# Shaping a nanobody against a MazG-domain protein

The target was an NTP pyrophosphohydrolase MazG putative catalytic core domain-containing protein from the TACK group.

Target sequence: MTKVAVEAAEIYKELRNLVSEARKCGMEDSGSYRKLVNVLNELASALHAMLYIDKKLDPEVEEKVKEALNPPT

Starting nanobody (VHH): QVQLQESGGGLVQAGGSLRLSCTTSGFTFRVYVISWFRQAPGEEREFVGEIKSFGDRTRYADSVKGRFTISRDNAKNTFYLQMNSLKTEDTAVYYCARGPWVLETDDPSWYDPWGQGTQVTVSS

Backbone model:
């Protein structure tokens, strides 16, 4: 459970970076870009479920997931 | 089935205020934004502002900053657009729409579903 949540949060952050790079490269009008954004949003939904539906995370892991999902501005 | 419905539109004098509501139902996940758009006749839909489905984060188009405020009432599954200091240029059909949490975008093609719209008319 701890490994799954931590790894999922890391994958989410990496995918966000990838989507950002694709946009910078002018891919935002492509169908593949749209699919990547949709996958990223589904992963955000899974992280939210871990936090607020499952509620099985240690506080330290919970904080990592929250920060990945909604980073400070 | 996922639905959005706007209400609260009407006729108001310039300088006045109006509050629009967007009632949501049938959402199976909690990670999205609710955005308000508006469209005047012969114009494209224009982004007005948005609020994330949880947390406090909002953003607004420059043309409405300081005059419009978006809020939510989770108990009622309702989002609000409070419009103050209204101008004749604010006359439009106002829509709410669901968008992606992960992408800040003014492009209407990213939003699904949409409400049917509510007319706001600001007279001088």
């Amino acid at each position: 459970m701890t490994k799954v949540a931590v790894e999922a949060a890391e994958i989410y952050k990496e995918l966000r970076n990838l989507v950002s790079e694709a946009r910078k490269c002018g891919m935002e009008d492509s169908g593949s870009y749209r699919k990547l954004v949709n996958v990223l949003n589904e992963l955000a939904s899974a992280l939210h479920a871990m936090l607020y539906i499952d509620k099985k995370l240690d506080p330290e892991v919970e904080e990592k997931v929250k920060e990945a999902l909604n980073p400070p501005t | 089935q996922v639905q959005l419905q706007e209400s609260g539109g009407g006729l108001v004098q310039a300088g006045g205020s109006l509050r629009l509501s967007c009632t949501t139902s049938g959402f199976t996940f909690r990670v999205y934004v609710i955005s308000w758009f508006r469209q005047a006749p012969g114009e494209e839909r224009e982004f007005v502002g948005e609020i994330k489905s949880f947390g406090d984060r909002t953003r607004y188009a420059d043309s409405v900053k300081g005059r419009f405020t978006i809020s939510r009432d989770n108990a009622k599954n309702t989002f609000y657009l409070q419009m103050n200091s209204l101008k004749t240029e604010d006359t439009a059909v106002y829509y709410c729409a669901r968008g992606p949490w992960v992408l800040e975008t003014d492009d209407p093609s990213w939003y699904d579903p949409w409400g049917q719209g509510t007319q706001v008319t600001v007279s001088s």

Residues are numbered sequentially along each chain, rather than by an antibody scheme. All binding outcomes here rest on calculations from predicted structures, with nothing measured.

The site comprised a helical face of the target running from Y33 to H48, together with Y12 and the C-terminal residues around L69. The nanobody's CDR1 loop lay against target A44, S45 and H48, CDR2 reached toward the C-terminus, and CDR3 stretched from target Y33 across N41 to N70.

Each mutant was built on the best design so far, called the baseline, and compared with it.

## Mutant 1: F54R

F54R left computed binding about the same, and the baseline stood. In CDR2, phenylalanine had rested against target H48 and L69, whereas arginine kept only H48. Binder R57 and W101 also lost hydrogen bonds to the target backbone. The contacts did not explain why these losses were tolerated.

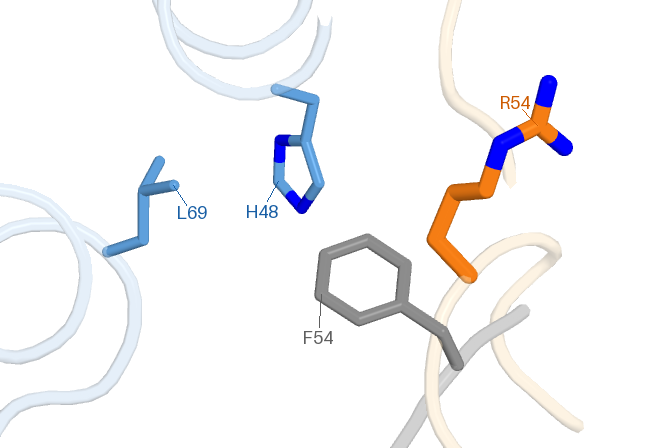
F54R beside target H48 and L69, with the old side chain gray, the new one orange and target residues blue. Each close-up shows one of several predicted models, with close polar atoms joined by dashes; the description keeps to bonds found in a majority of the models.

## Mutant 2: V102L/S109Q

With V102L/S109Q, computed binding went down sharply. In CDR3, V102 had nestled against target Y12, L40 and N41, while S109 only grazed target R34. The mutant could not be placed reliably on the target. Leucine may have been too large for valine's niche, but the two changes were not tested separately.

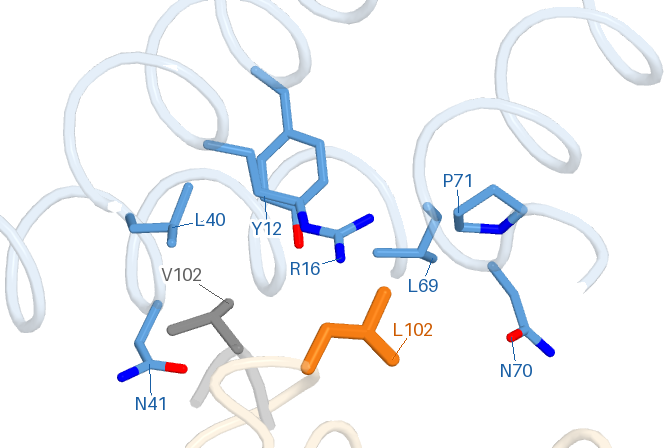
V102L among target residues including Y12, L40 and N41.

## Mutant 3: W101N

The W101N mutant was expected to be a weaker binder. This CDR3 tryptophan had leaned on target N70 and hydrogen-bonded to the backbone of target L69, while its own backbone bonded to target N41. The mutant's placement was uncertain, but asparagine was probably too small to bridge the helix and the C-terminal region.

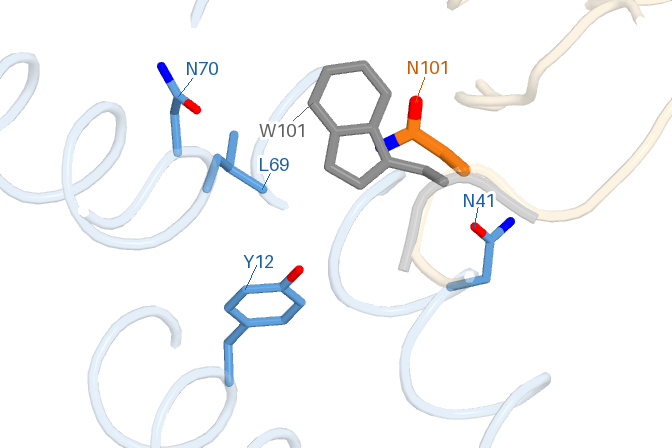
W101N with target Y12, N41, L69 and N70.

## Mutant 4: R30G/F54L

R30G/F54L made computed binding go up and became the baseline. In CDR1, glycine gave up most of arginine's contact with target H48. In CDR2, L54 left target H48 and L69 for Y52, whose ring offers a suitable nonpolar surface, and its backbone hydrogen-bonded to target N70. Binder V31 lost its backbone bond to target N41. Neither change could be credited alone.

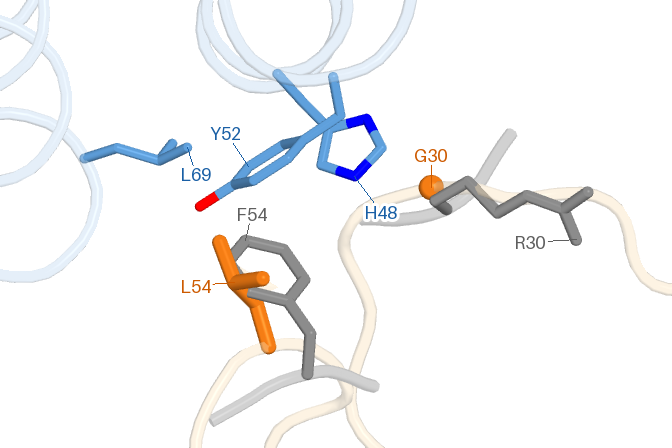
R30G and F54L with target H48, Y52 and L69.

## Mutant 5: F29P

F29P was expected to give a stronger binder and was carried forward. The CDR1 phenylalanine had pressed against target H48, whereas proline only brushed H48 and I53. Lighter contact does not itself explain a gain. Proline restricts the backbone, so it may have steadied a useful loop shape.

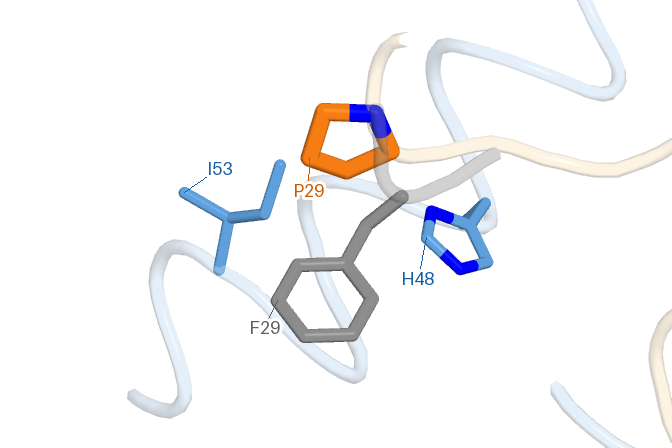
F29P beside target H48 and I53.

## Mutant 6: P29I/W110Y

For P29I/W110Y, computed binding went far down. I29 settled against target I53. In CDR3, W110 had covered target Y33, R34 and V37; tyrosine kept only R34 of these, hydrogen-bonding to it and to the backbone of target E28. Binder L103 and E104 also reached target R23. The new contacts perhaps failed to repay the lost nonpolar coverage, although removing proline could also have contributed.

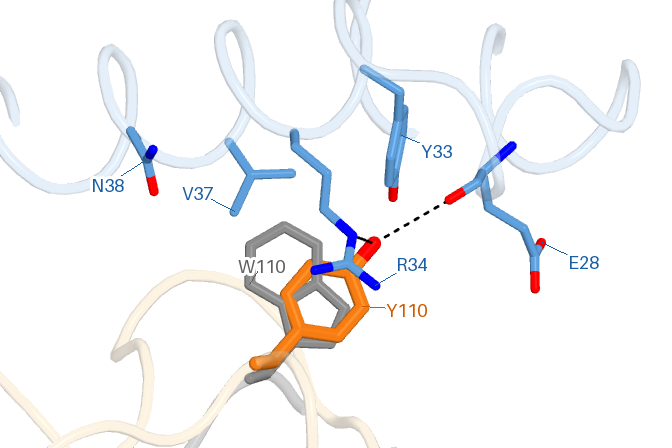
W110Y with target E28, Y33, R34, V37 and N38.

## Mutant 7: G30K

G30K sent computed binding down. Glycine had just skimmed target H48, and lysine made only glancing contact with target E42, S45 and H48, forming no salt bridge. Binder V102 gained a backbone hydrogen bond to target N41. Glycine's backbone freedom may have mattered more than these additions.

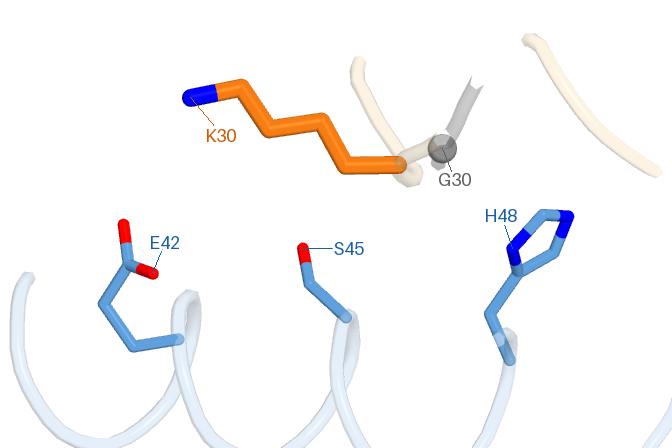
G30K near target E42, S45 and H48.

## Mutant 8: V31I/S109F

The V31I/S109F mutant was expected to be a much weaker binder. In CDR1, isoleucine retained valine's contacts with target A44 and H48 and added L69. F109 lay against target R34 but could not make the hydrogen bond that S109 now formed with it. Binder W101 also lost its backbone bond to target N41. Extra bulk at either position might have disturbed the fit.

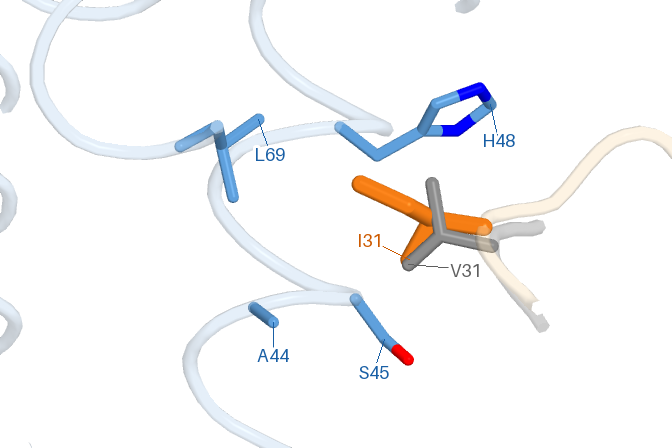
V31I with target A44, S45, H48 and L69.

## Mutant 9: W110L

After W110L, computed binding went down steeply. Leucine stayed against target R34 but lost Y33 and V37, and binder S109 lost its hydrogen bond to R34. New backbone bonds from binder V31 to target N41 and S45 did not compensate, nor did contact between binder P100 and target V37. This patch apparently needed tryptophan's broad ring system, consistent with the earlier tyrosine mutant.

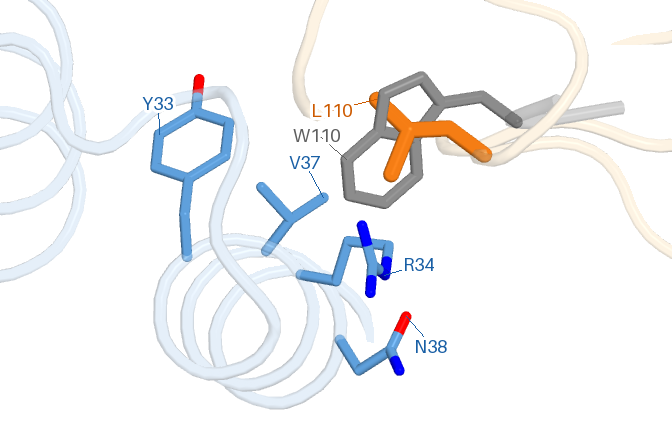
W110L beside target Y33, R34, V37 and N38.

## Mutant 10: W101R

W101R was expected to yield a far weaker binder. Tryptophan had lain against target L69 and N70 while hydrogen-bonding to N41 and L69. No dependable arrangement emerged for the mutant. Arginine is long and can donate hydrogen bonds, which suggested that those properties could not replace a rigid aromatic surface.

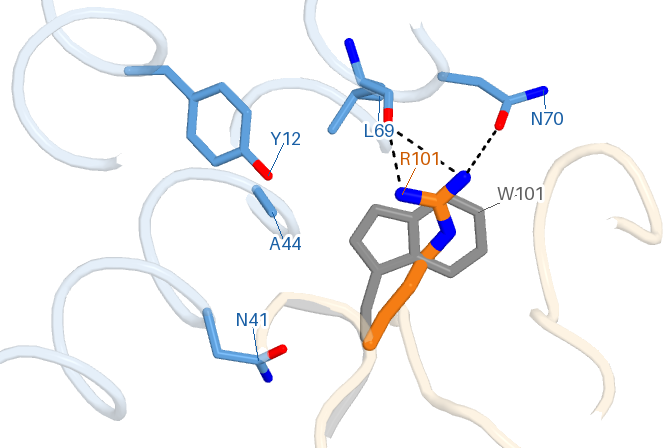
W101R with target Y12, N41, A44, L69 and N70.

## Mutant 11: V31Q

V31Q drove computed binding far down. Glutamine preserved valine's contacts with target A44 and H48, reached L69 and hydrogen-bonded to H48, so the contacts alone did not explain the loss. One possibility was the cost of stripping water from a polar amide in a spot suited to a compact hydrocarbon.

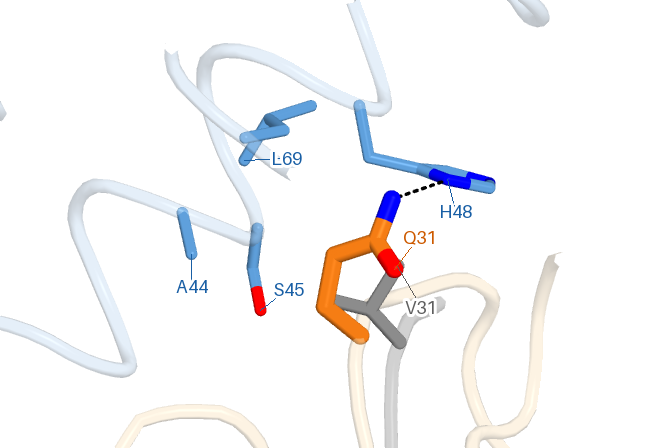
V31Q with target A44, S45, H48 and L69.

## Mutant 12: P29A/L103S

With P29A/L103S, the nanobody was expected to be a weaker binder. Alanine kept a faint contact with target H48 but not I53. In CDR3, serine lost leucine's hold on target V37 and only grazed R23. Binder V102 left target Y12, and binder K52 approached the likewise positive target R16. These shifts may have outweighed new hydrogen bonds from binder W101 and V102 to target Y12 and N41, respectively. Each change's share remained unknown.

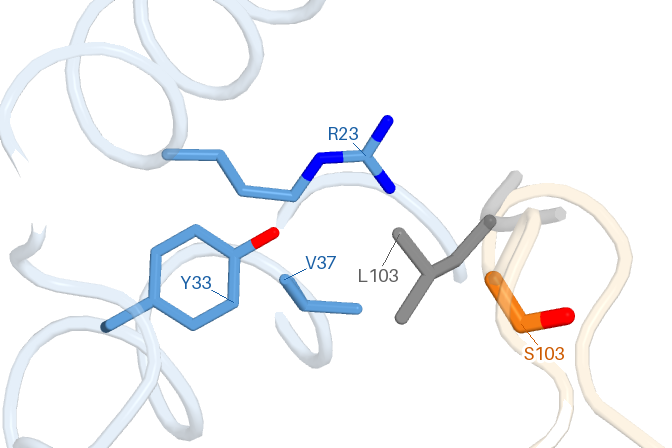
L103S with target R23, Y33 and V37.

## Mutant 13: P100L

With P100L, computed binding went up, giving a new baseline. The CDR3 proline had scarcely reached target N41, whereas leucine sat firmly against it. Even a polar residue offers surface for close contact, and leucine may also have sheltered the neighbouring hydrogen bond between binder W101 and target N41.

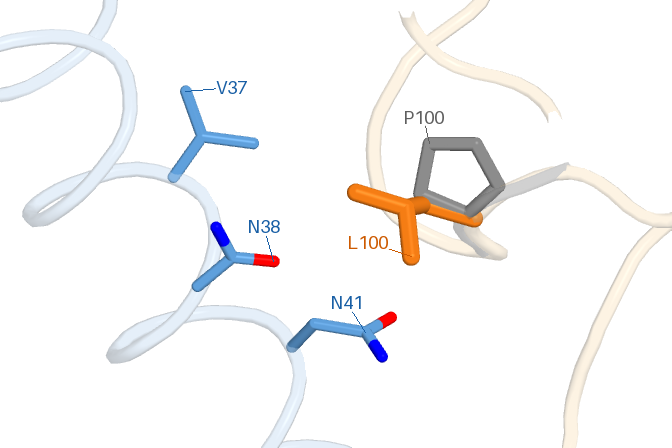
P100L beside target V37, N38 and N41.

## Mutant 14: W101L

W101L brought computed binding down by a wide margin. Leucine only brushed target N41 and L69, losing tryptophan's hydrogen bonds and its contact with target N70. Binder L100 also came away from N41. Hydrophobic character alone seemed insufficient without the indole ring's size and NH donor.

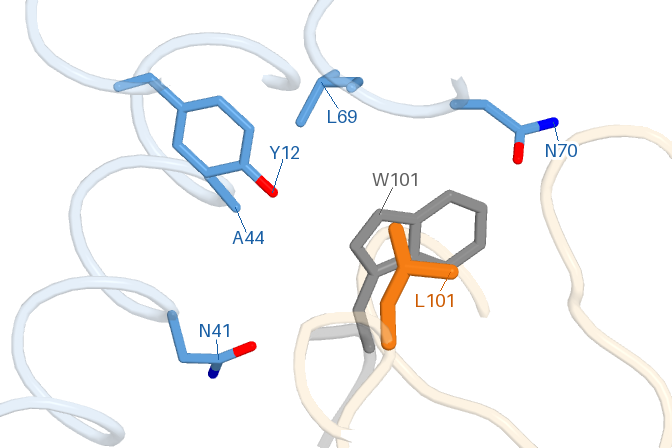
W101L with target Y12, N41, A44, L69 and N70.

## Mutant 15: V102T

The V102T mutant was expected to be a weaker binder. Threonine met the same target residues as valine: Y12, L40 and N41. The two side chains have similar shapes, so the likely cost was putting a hydroxyl without a hydrogen-bond partner into a largely nonpolar niche.

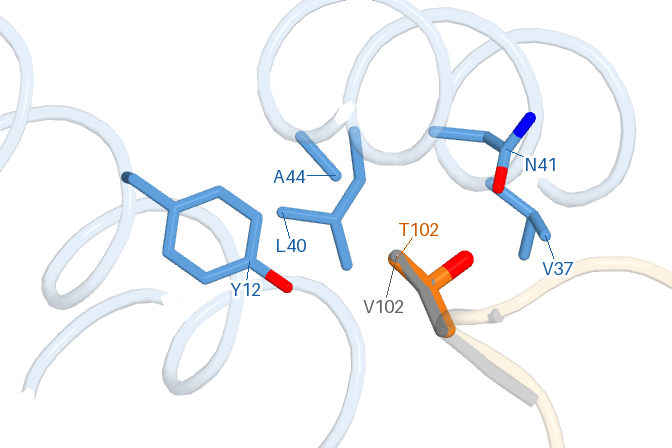
V102T among target Y12, V37, L40, N41 and A44.

## Mutant 16: V31Q

When V31Q was made on the baseline containing L100, computed binding again went down sharply. Valine had contacted target A44, H48 and L69. Glutamine exchanged L69 for S45, hydrogen-bonded to H48 and bonded through its backbone to target N41 and S45. Binder W101 gained contact with target A44 but lost its bond to L69. As before, extra hydrogen bonds seemed a poor trade for valine's nonpolar fit.

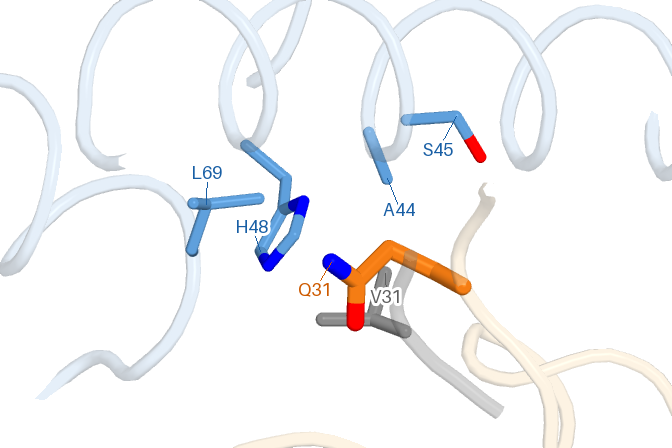
V31Q beside target A44, S45, H48 and L69.

## Mutant 17: G30V

G30V was expected to produce a weaker binder. Valine added only a faint contact with target S45 to glycine's with H48, while binder P29 settled against target I53. As with lysine, adding a side chain may have hindered a loop shape that glycine allowed.

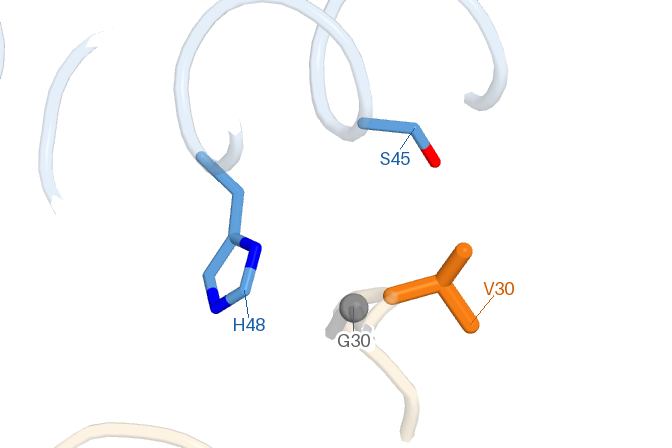
G30V near target S45 and H48.

## The resulting design

The best design carried F29P/R30G/F54L/P100L. It was expected to be a much stronger binder than the starting nanobody, and its interface was predicted with confidence.

Final sequence: QVQLQESGGGLVQAGGSLRLSCTTSGFTPGVYVISWFRQAPGEEREFVGEIKSLGDRTRYADSVKGRFTISRDNAKNTFYLQMNSLKTEDTAVYYCARGLWVLETDDPSWYDPWGQGTQVTVSS

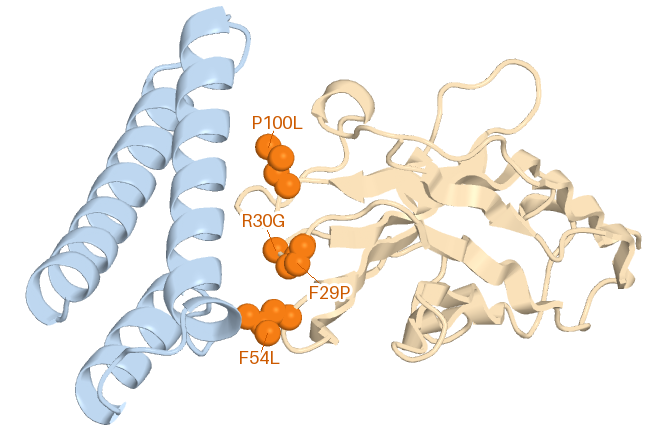
The whole final complex, with the target pale blue, the binder pale orange and side chains that differ from the start as orange spheres.

## What this target wants from a binder

The predictions favored a largely hydrophobic CDR3 built around tryptophans: W101 linking target N41 to L69 and N70, and W110 covering target Y33, R34 and V37. They preferred compact, nonpolar V102 against target Y12 and L40, and leucine over proline at binder position 100. Binder L103 on target V37 and binder S109 bonded to target R34 completed this surface, though neither was changed alone.

In CDR1, the predictions favored V31 against target A44, H48 and L69, preceded by P29 and G30, probably for loop shape. In CDR2, L54 met target Y52 and R57 met target T73, but their individual value was not established.

The changes to avoid, by these predictions, were replacing either tryptophan, putting polar side chains at binder positions 31 or 102, and adding a side chain at 30. Extra bulk at 31, 102 or 109 was also suspect, though that evidence came mainly from paired changes. New hydrogen bonds did not rescue computed binding when well-fitted nonpolar side chains were given up.